Researcher: The target is an Asp23/Gls24 family envelope stress response protein from Nocardia, and the binder is a nanobody.

Target sequence: MTSTVTDIASATAESAFEPPRLRTVDDVTVAALAVAAAREITGVMADAMAFARIRGNSVDLTVQLPIRYPMPVWQVAAVCRRHITERVRQRAGLAVRKMDIEVTALTVTPAARGRR

Starting design: QVQLVESGGGSVQAGGSLRLSCAASGNFRLLNNLGWFRQAPGKEREGVAALRRSRGKTYYADSVKGRFTVSLDNAKNTVYLQMNSLKPEDTALYYCAASSSFTFSPEIDEDDFRYWGQGTQVTVSA

The predicted pose of the binder on its target:
Amino acid sequence: MTSTVTDIASATAESAFEPPRLRTVDDVTVAALAVAAAREITGVMADAMAFARIRGNSVDLTVQLPIRYPMPVWQVAAVCRRHITERVRQRAGLAVRKMDIEVTALTVTPAARGRR
Amino acid sequence: QVQLVESGGGSVQAGGSLRLSCAASGNFRLLNNLGWFRQAPGKEREGVAALRRSRGKTYYADSVKGRFTVSLDNAKNTVYLQMNSLKPEDTALYYCAASSSFTFSPEIDEDDFRYWGQGTQVTVSA
């Protein structure tokens, strides 16, 4: 291999040159990835939120999922857990150590329940 | 990328009030920890007040409890510090700080904050 950069570490494997790719991500970037991944799932509303605490090569997440009625809330949450975990690993290189999902299920409800 | 800009500092006589504002550029809703620190000349920076969005709680240093109130306005991407009954010992450079991180400790620890403003001066004359 004669590429100027990839041969420097003599690893010729494509992973030999790491630093310009910047493996460090900040907590807001990880939280944004989690929100975007959640919003790709049918039934998750636009105001989904997440917070991230990075711990070395892992991250703890808290995710707030507003889920549209009448979606099956816990099934949607389970899909979100898997999807967010994969997205964060894939895009940020972080293992999700813990994810607390707070479902803020939104009923279409209840005109009947308002003041009445 | 989060940028924090403080405003509202100034000079006031003891017993007076000031309200500090901290405007955040982008990602405000993703900031869980939002707080204020201060540093007087020759002293270490200390935590003053914090709001933790995920807990819905506010936290205060003992020296300011009952006098200072931290709050936020999501529509304006702004954190506030209302300072009442100001004392000369409140004279300091006040910094806004934030992160997406979360903790269960009631302590306002610098290590829990990632983004920092440049500070706004508060001077309280006797």

How does this design sit on the target?

Modeller: Every structure and change in binding here is a computational prediction, with no measurement to confirm it. Numbering runs sequentially along each chain, without an antibody scheme.

The nanobody spans a helix and neighbouring strands. Its Val2, Asn27 and Leu30 gather around target Val28 on the helix. On the strands, binder Arg29 lies against target Met49, while binder Asn32, Arg53 and Ser54 meet target Phe51. In CDR3, Ser100 and Ser101 hydrogen-bond to target Asp27 and Ala52, and Phe102 lies across the strands. Binder Asp112 forms a salt bridge with the target's own Arg53, and binder Arg114 and Tyr115 engage target Asp26 and Asp27.

Researcher: What does S101N in CDR3 do?

Modeller: Predicted affinity is about the same. Asparagine keeps the backbone hydrogen bonds to target Asp27 and Ala52 and still rests against target Arg53. That arginine loses its hydrogen bond from the serine and its salt bridge with binder Asp112, apparently at little cost. The starting design remains the running best.

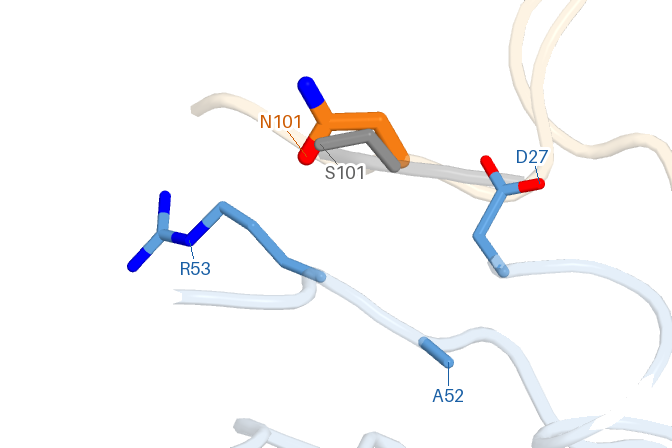
S101N beside target Asp27, Ala52 and Arg53, with the old side chain gray, the new one orange and target residues blue. Each close-up shows one of several predicted models, with close polar atoms joined by dashes; the text goes by what most predictions agree on, which may be fewer bonds.

Researcher: And F102P, one position along?

Modeller: This mutation is computed to be favorable. Phenylalanine touched target Phe51 through Arg53 and Asp60 through Thr62, whereas proline touches only Ala52 and Arg53. Some hydrogen bonds from binder positions 101 and 102 also go. In exchange, binder Thr103 hydrogen-bonds to target Arg53, binder Arg55 pairs with target Glu102, and binder Gln1 meets target Asp26. Proline restricts the backbone, so a better loop shape may outweigh the lost surface. This variant becomes the running best.

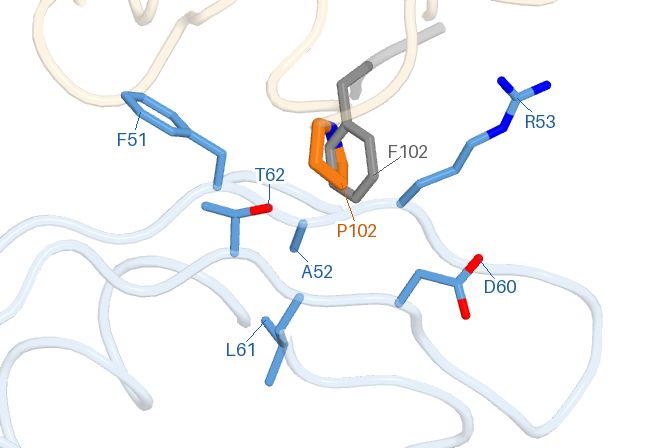
F102P with target Phe51, Ala52, Arg53 and Thr62.

Researcher: What about R29V in CDR1, together with D111G and D112Y in CDR3?

Modeller: The modelled interface deteriorates sharply. Valine rests on target Met49, which the arginine only grazed in the running best. However, tyrosine replaces the salt bridge to target Arg53 with simple packing, and glycine loses a backbone hydrogen bond to it. Binder Arg114 gains a salt bridge to target Asp27 but also comes near that same arginine. Removing acidic residues where positive charges meet could be the cost, though no single mutation is isolated. None is kept.

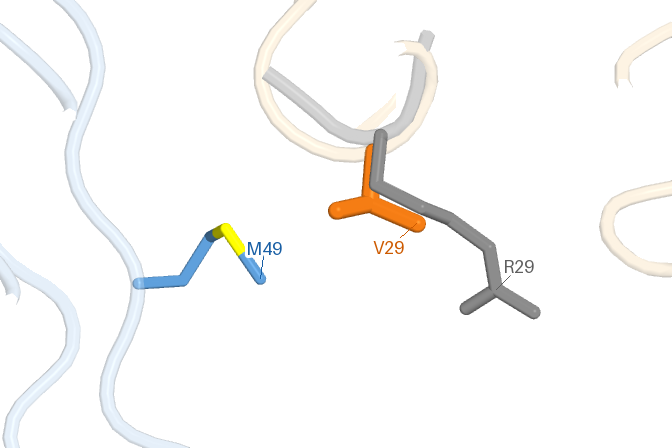
R29V beside target Met49.

Researcher: How does D111Y fare alone?

Modeller: It underperforms in silico and is dropped. The backbone hydrogen bond to target Arg53 survives, so the contacts don't explain the decline. The aspartate's negative charge might help near that arginine.

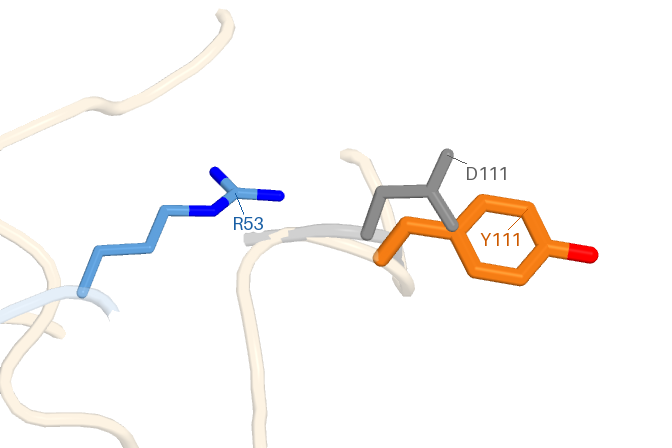
D111Y beside target Arg53.

Researcher: What happens with L30A in CDR1?

Modeller: The variant performs about equally in silico. Leucine touched target Val28, Ala32 and Met49, and alanine reaches only Val28. Binder Arg29 and Arg53 now lean on target Met49, and binder Pro102 on target Phe51. That may compensate, although binder Asn27 leaves target Val28 and some hydrogen bonds to target Arg53 disappear. The running best keeps leucine.

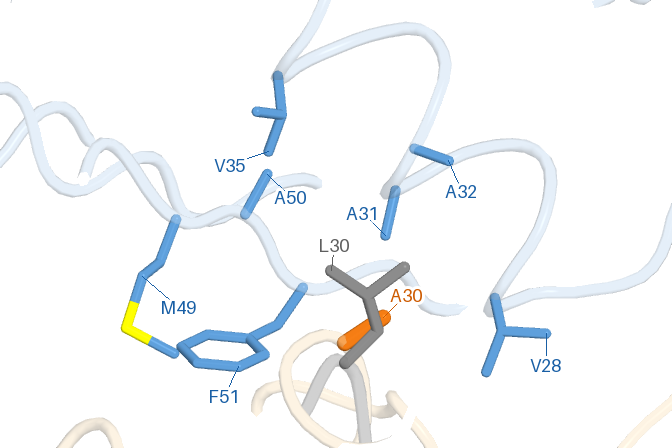
L30A among target Val28, Ala31, Ala32, Val35 and Met49.

Researcher: And N32M, in the same loop?

Modeller: Predicted affinity falls steeply. Binder Asn32 sat against target Phe51, but the methionine variant cannot be placed reliably on the target, so its contacts are unknown. A longer, nonpolar side chain may fit this spot poorly. Asparagine stays.

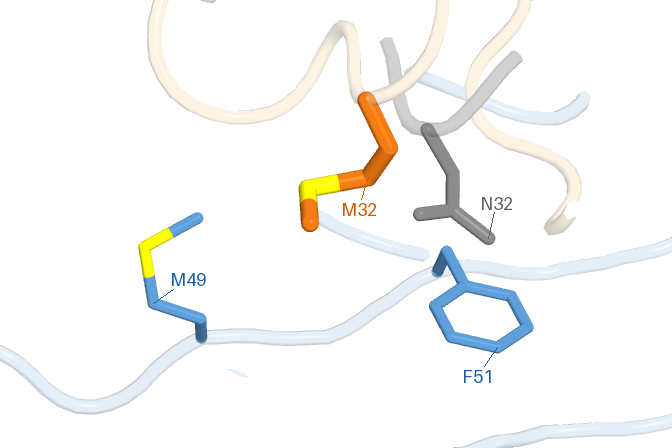
N32M with target Met49 and Phe51.

Researcher: What does an aromatic residue do there, with N32Y?

Modeller: That variant is expected to be a much weaker binder and is also set aside. Tyrosine could in principle stack on target Phe51, yet no dependable binding arrangement emerges. Both replacements are larger than asparagine, which suggests limited room or a role for its amide in shaping the loop.

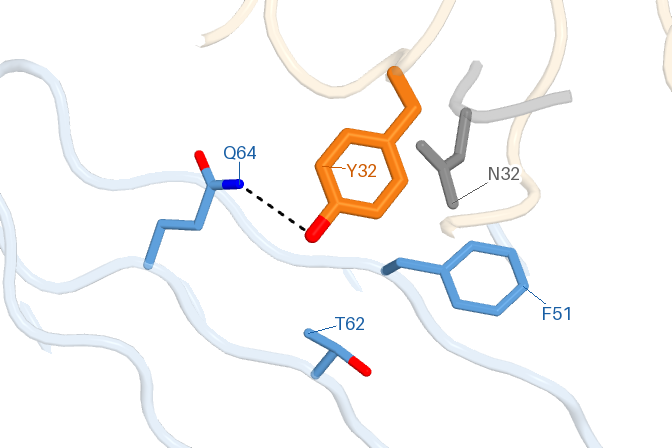
N32Y with target Phe51, Thr62 and Gln64.

Researcher: What about S100P in CDR3?

Modeller: It is computed to be strongly unfavorable, so serine remains. Binder Ser100 links the target's helix and strand, touching Asp27 and Val28 and hydrogen-bonding to Asp27 and Ala52. Proline has neither a backbone NH nor a hydroxyl, so it probably cannot sustain that network. The variant's placement is too uncertain to confirm this.

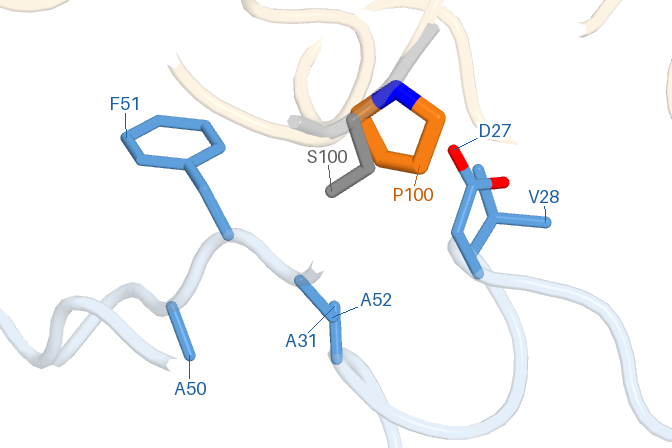
S100P, with the variant laid onto the earlier design's pose, near target Asp27, Val28 and Ala52.

Researcher: And P102L?

Modeller: It underperforms badly in silico, and proline is retained. Proline lay against target Ala52 and Arg53, while leucine leaves no trustworthy picture of the complex. Since phenylalanine also does less well than proline, the position may value backbone shape over hydrophobic bulk. Why leucine fares so poorly is unclear.

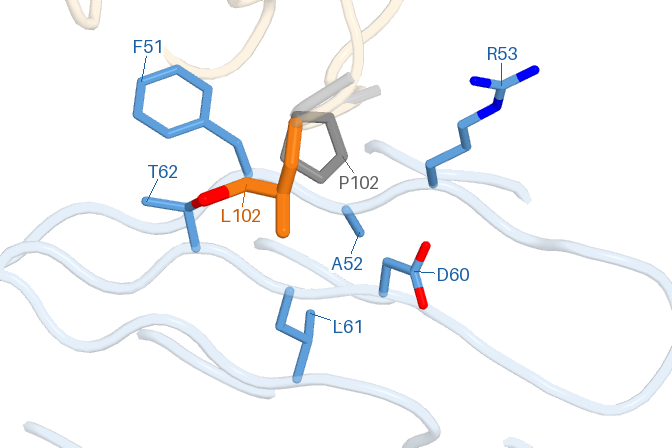
P102L with target Phe51, Ala52, Arg53 and Thr62.

Researcher: How do L30I, N32D and S99T do together?

Modeller: Predicted affinity falls a long way, and none is carried forward. Leucine touched target Val28, Ala32 and Met49, asparagine touched target Phe51, and serine just brushed target Asp27. The variant has no reliable docking to compare. These mutations look conservative, but they add branching near the backbone and a negative charge, and any of them could be responsible.

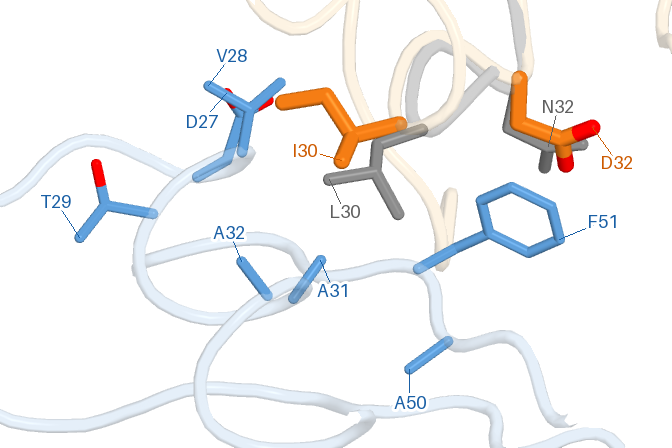
L30I and N32D, with the variant laid onto the earlier design's pose, near target Val28, Ala32 and Phe51.

Researcher: What does L30F do?

Modeller: The modelled interface improves. Phenylalanine keeps leucine's contacts with target Val28, Ala32 and Met49 and extends to Ala31 and Val35. Binder Arg29 also settles on target Met49, while binder Gln1 leaves target Asp26. The small alanines of the target helix plausibly leave a hydrophobic hollow that a ring fills more fully. Phe30 joins Pro102 in the running best.

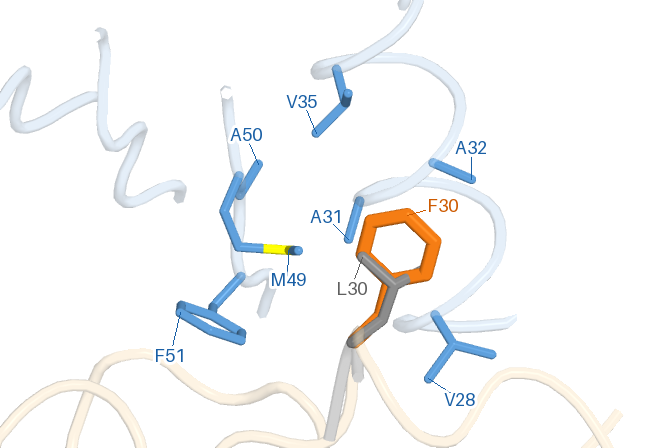
L30F among target Val28, Ala31, Ala32, Val35 and Met49.

Researcher: How does S101N behave on this background?

Modeller: It is computed to be roughly neutral, so the running best stands. Either residue pairs its backbone with target Ala52 and rests against target Arg53, which may explain the tolerance. Binder Pro102 gains contact with target Phe51, while binder Arg55 loses its salt bridge to target Glu102 and binder Thr103 its hydrogen bond to target Arg53.

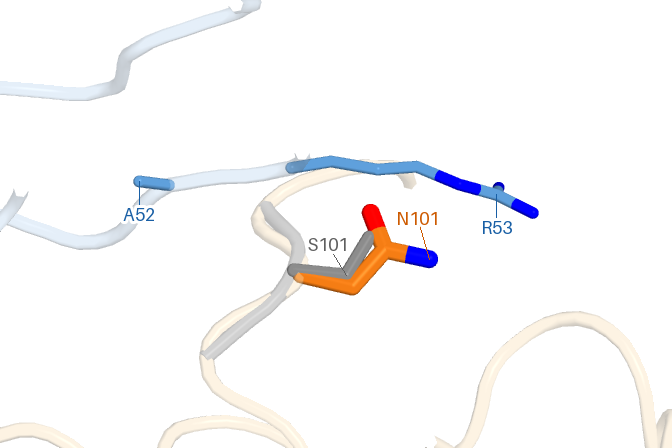
S101N beside target Ala52 and Arg53.

Researcher: And N32M, with binder Phe30 now in place?

Modeller: Again the variant is expected to be a far weaker binder, and it is discarded. Asparagine's contact with target Phe51 gives way to a complex that cannot be modelled with confidence. The preference for asparagine over methionine holds with either leucine or phenylalanine at binder position 30.

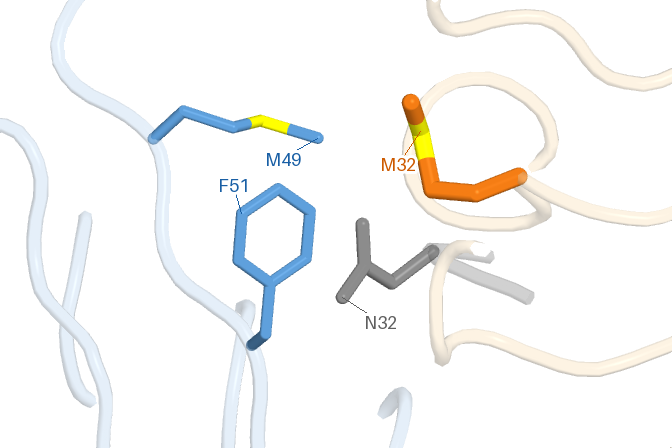
N32M beside target Met49 and Phe51.

Researcher: What about the combination of F30G, D111A and R114K?

Modeller: The modelled interface deteriorates severely. Glycine only skims the patch that the ring covered, and alanine has no steady target contact where aspartate had a backbone hydrogen bond. Lysine forms a salt bridge with target Asp27, but the one between binder Asp112 and target Arg53 goes. Losing the ring is a plausible contributor, although the effects can't be separated. The running best is unchanged.

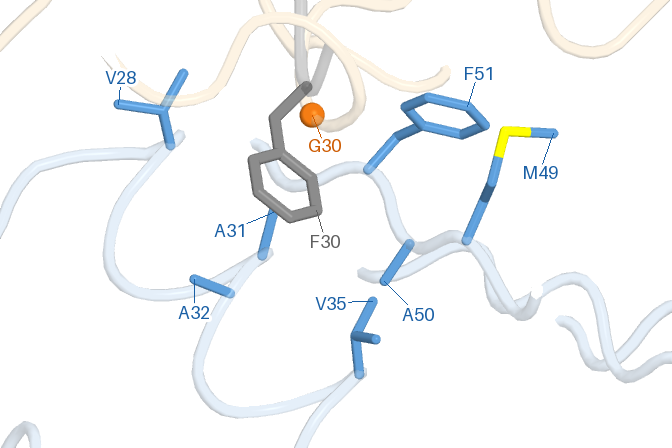
F30G among target Val28, Ala31, Ala32, Val35 and Met49.

Researcher: And the combination of N27L, S101N and R114V?

Modeller: Predicted affinity rises, and all three enter the running best. Leucine touches target Val28 as asparagine did, offering it a more hydrophobic partner. Binder Asn101 keeps the backbone pairing with target Ala52. Valine hardly reaches target Asp27, whereas arginine lay against both Asp26 and Asp27. Meanwhile binder Pro102 gains target Phe51 and Thr62, and binder Thr103 loses its hydrogen bond to target Arg53. S101N alone makes little difference, so the gain probably involves the other mutations or the combination, but neither can be singled out.

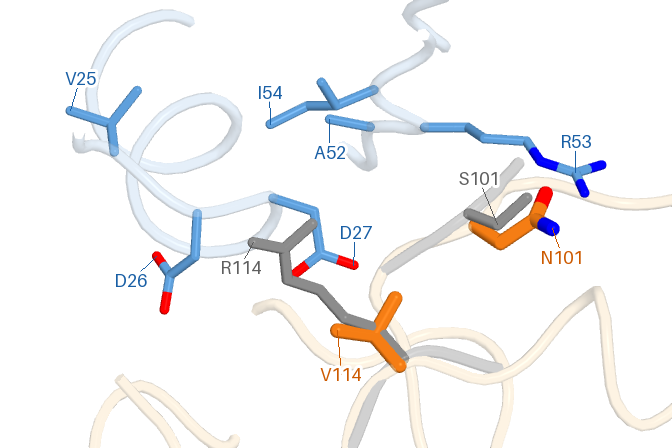
S101N and R114V with target Asp26, Asp27, Ala52 and Arg53.

Researcher: What does adding a hydroxyl with F30Y do?

Modeller: Predicted affinity holds about level. Tyrosine covers the same target residues, Val28, Ala31, Ala32, Val35 and Met49. The ring seems to be the useful part, with the hydroxyl merely tolerated. Phenylalanine stays.

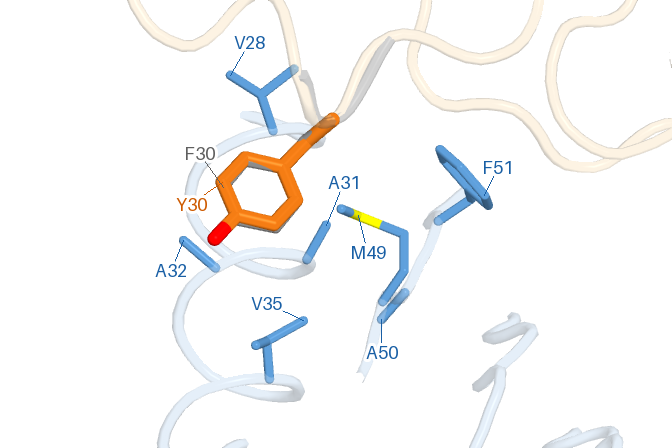
F30Y among target Val28, Ala31, Ala32, Val35 and Met49.

Researcher: How about S99R in CDR3?

Modeller: This mutation is computed to be highly unfavorable and is not kept. Serine scarcely touched target Asp27, and arginine forms a salt bridge with it. But the new side chain also presses against target Arg53, bringing like charges together. Binder Ser100 loses its backbone pairing with target Ala52, and binder Gln1 and Tyr115 lose contacts with target Asp26. Repulsion and crowding probably cost more than the salt bridge returns.

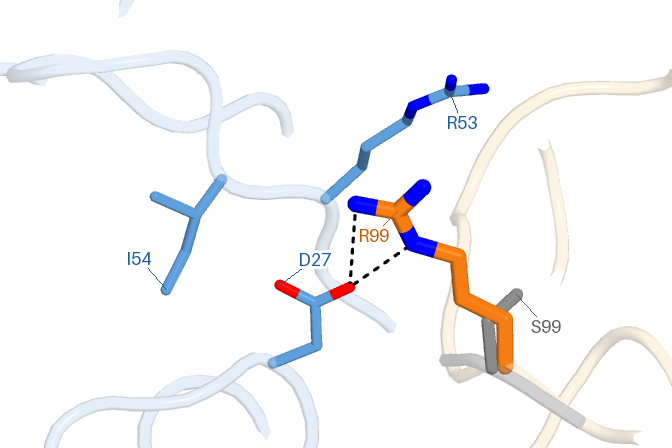
S99R with target Asp27, Arg53 and Ile54.

Researcher: And R29K in CDR1?

Modeller: The variant is expected to bind about as well, so arginine stays. Both residues rest on target Met49, and both offer a long hydrocarbon stem with a positive tip, which may make them interchangeable here.

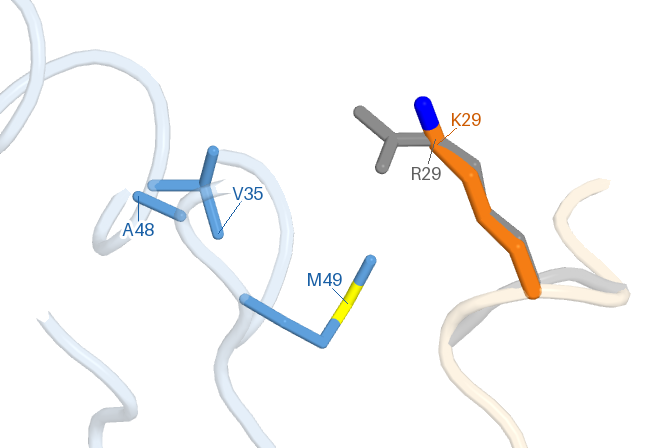
R29K with target Val35, Ala48 and Met49.

Researcher: Which design comes out best overall?

Modeller: The one carrying N27L, L30F, S101N, F102P and R114V. It far outperforms the starting design in silico, and its interface is predicted with confidence.

Final design: QVQLVESGGGSVQAGGSLRLSCAASGLFRFLNNLGWFRQAPGKEREGVAALRRSRGKTYYADSVKGRFTVSLDNAKNTVYLQMNSLKPEDTALYYCAASSNPTFSPEIDEDDFVYWGQGTQVTVSA

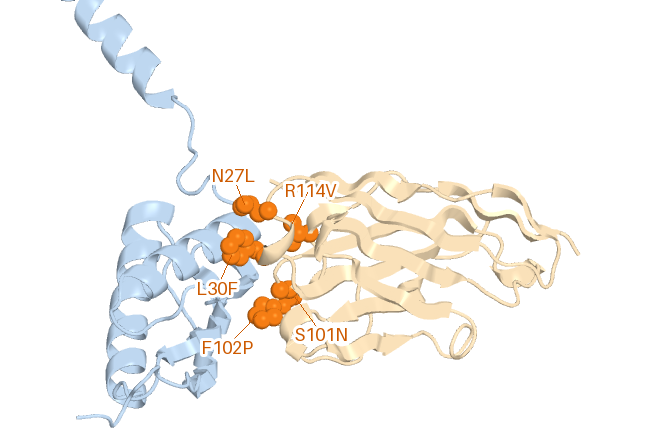
The whole final complex, with the target pale blue, the binder pale orange and side chains that differ from the start as orange spheres.

Researcher: So what does this target want from a binder?

Modeller: The predictions favor hydrophobic cover for the target's Val28, Ala31, Ala32, Val35 and Met49. An aromatic ring at binder position 30 supplies it, whether phenylalanine or tyrosine. Binder Val2, Leu27 and Leu31 add to the cover on target Val28, though the support for Leu27 comes only from a combination. Arginine or lysine serves at binder position 29, and compact Asn32 is preferred to methionine or tyrosine beside target Phe51.

In CDR3, they favor a backbone that pairs with target Ala52, with serine at 100, serine or asparagine at 101, and proline at 102. They also favor keeping binder Asp111 and Asp112 near target Arg53. Binder Tyr115 hydrogen-bonds to target Asp26 and Asp27, though no variant tests it, and binder position 114 need not be charged.

The changes to avoid on the binder are bulk at 32, proline at 100, leucine at 102, and arginine at 99, where a new salt bridge comes with a like charge nearby and the loss of a backbone pairing.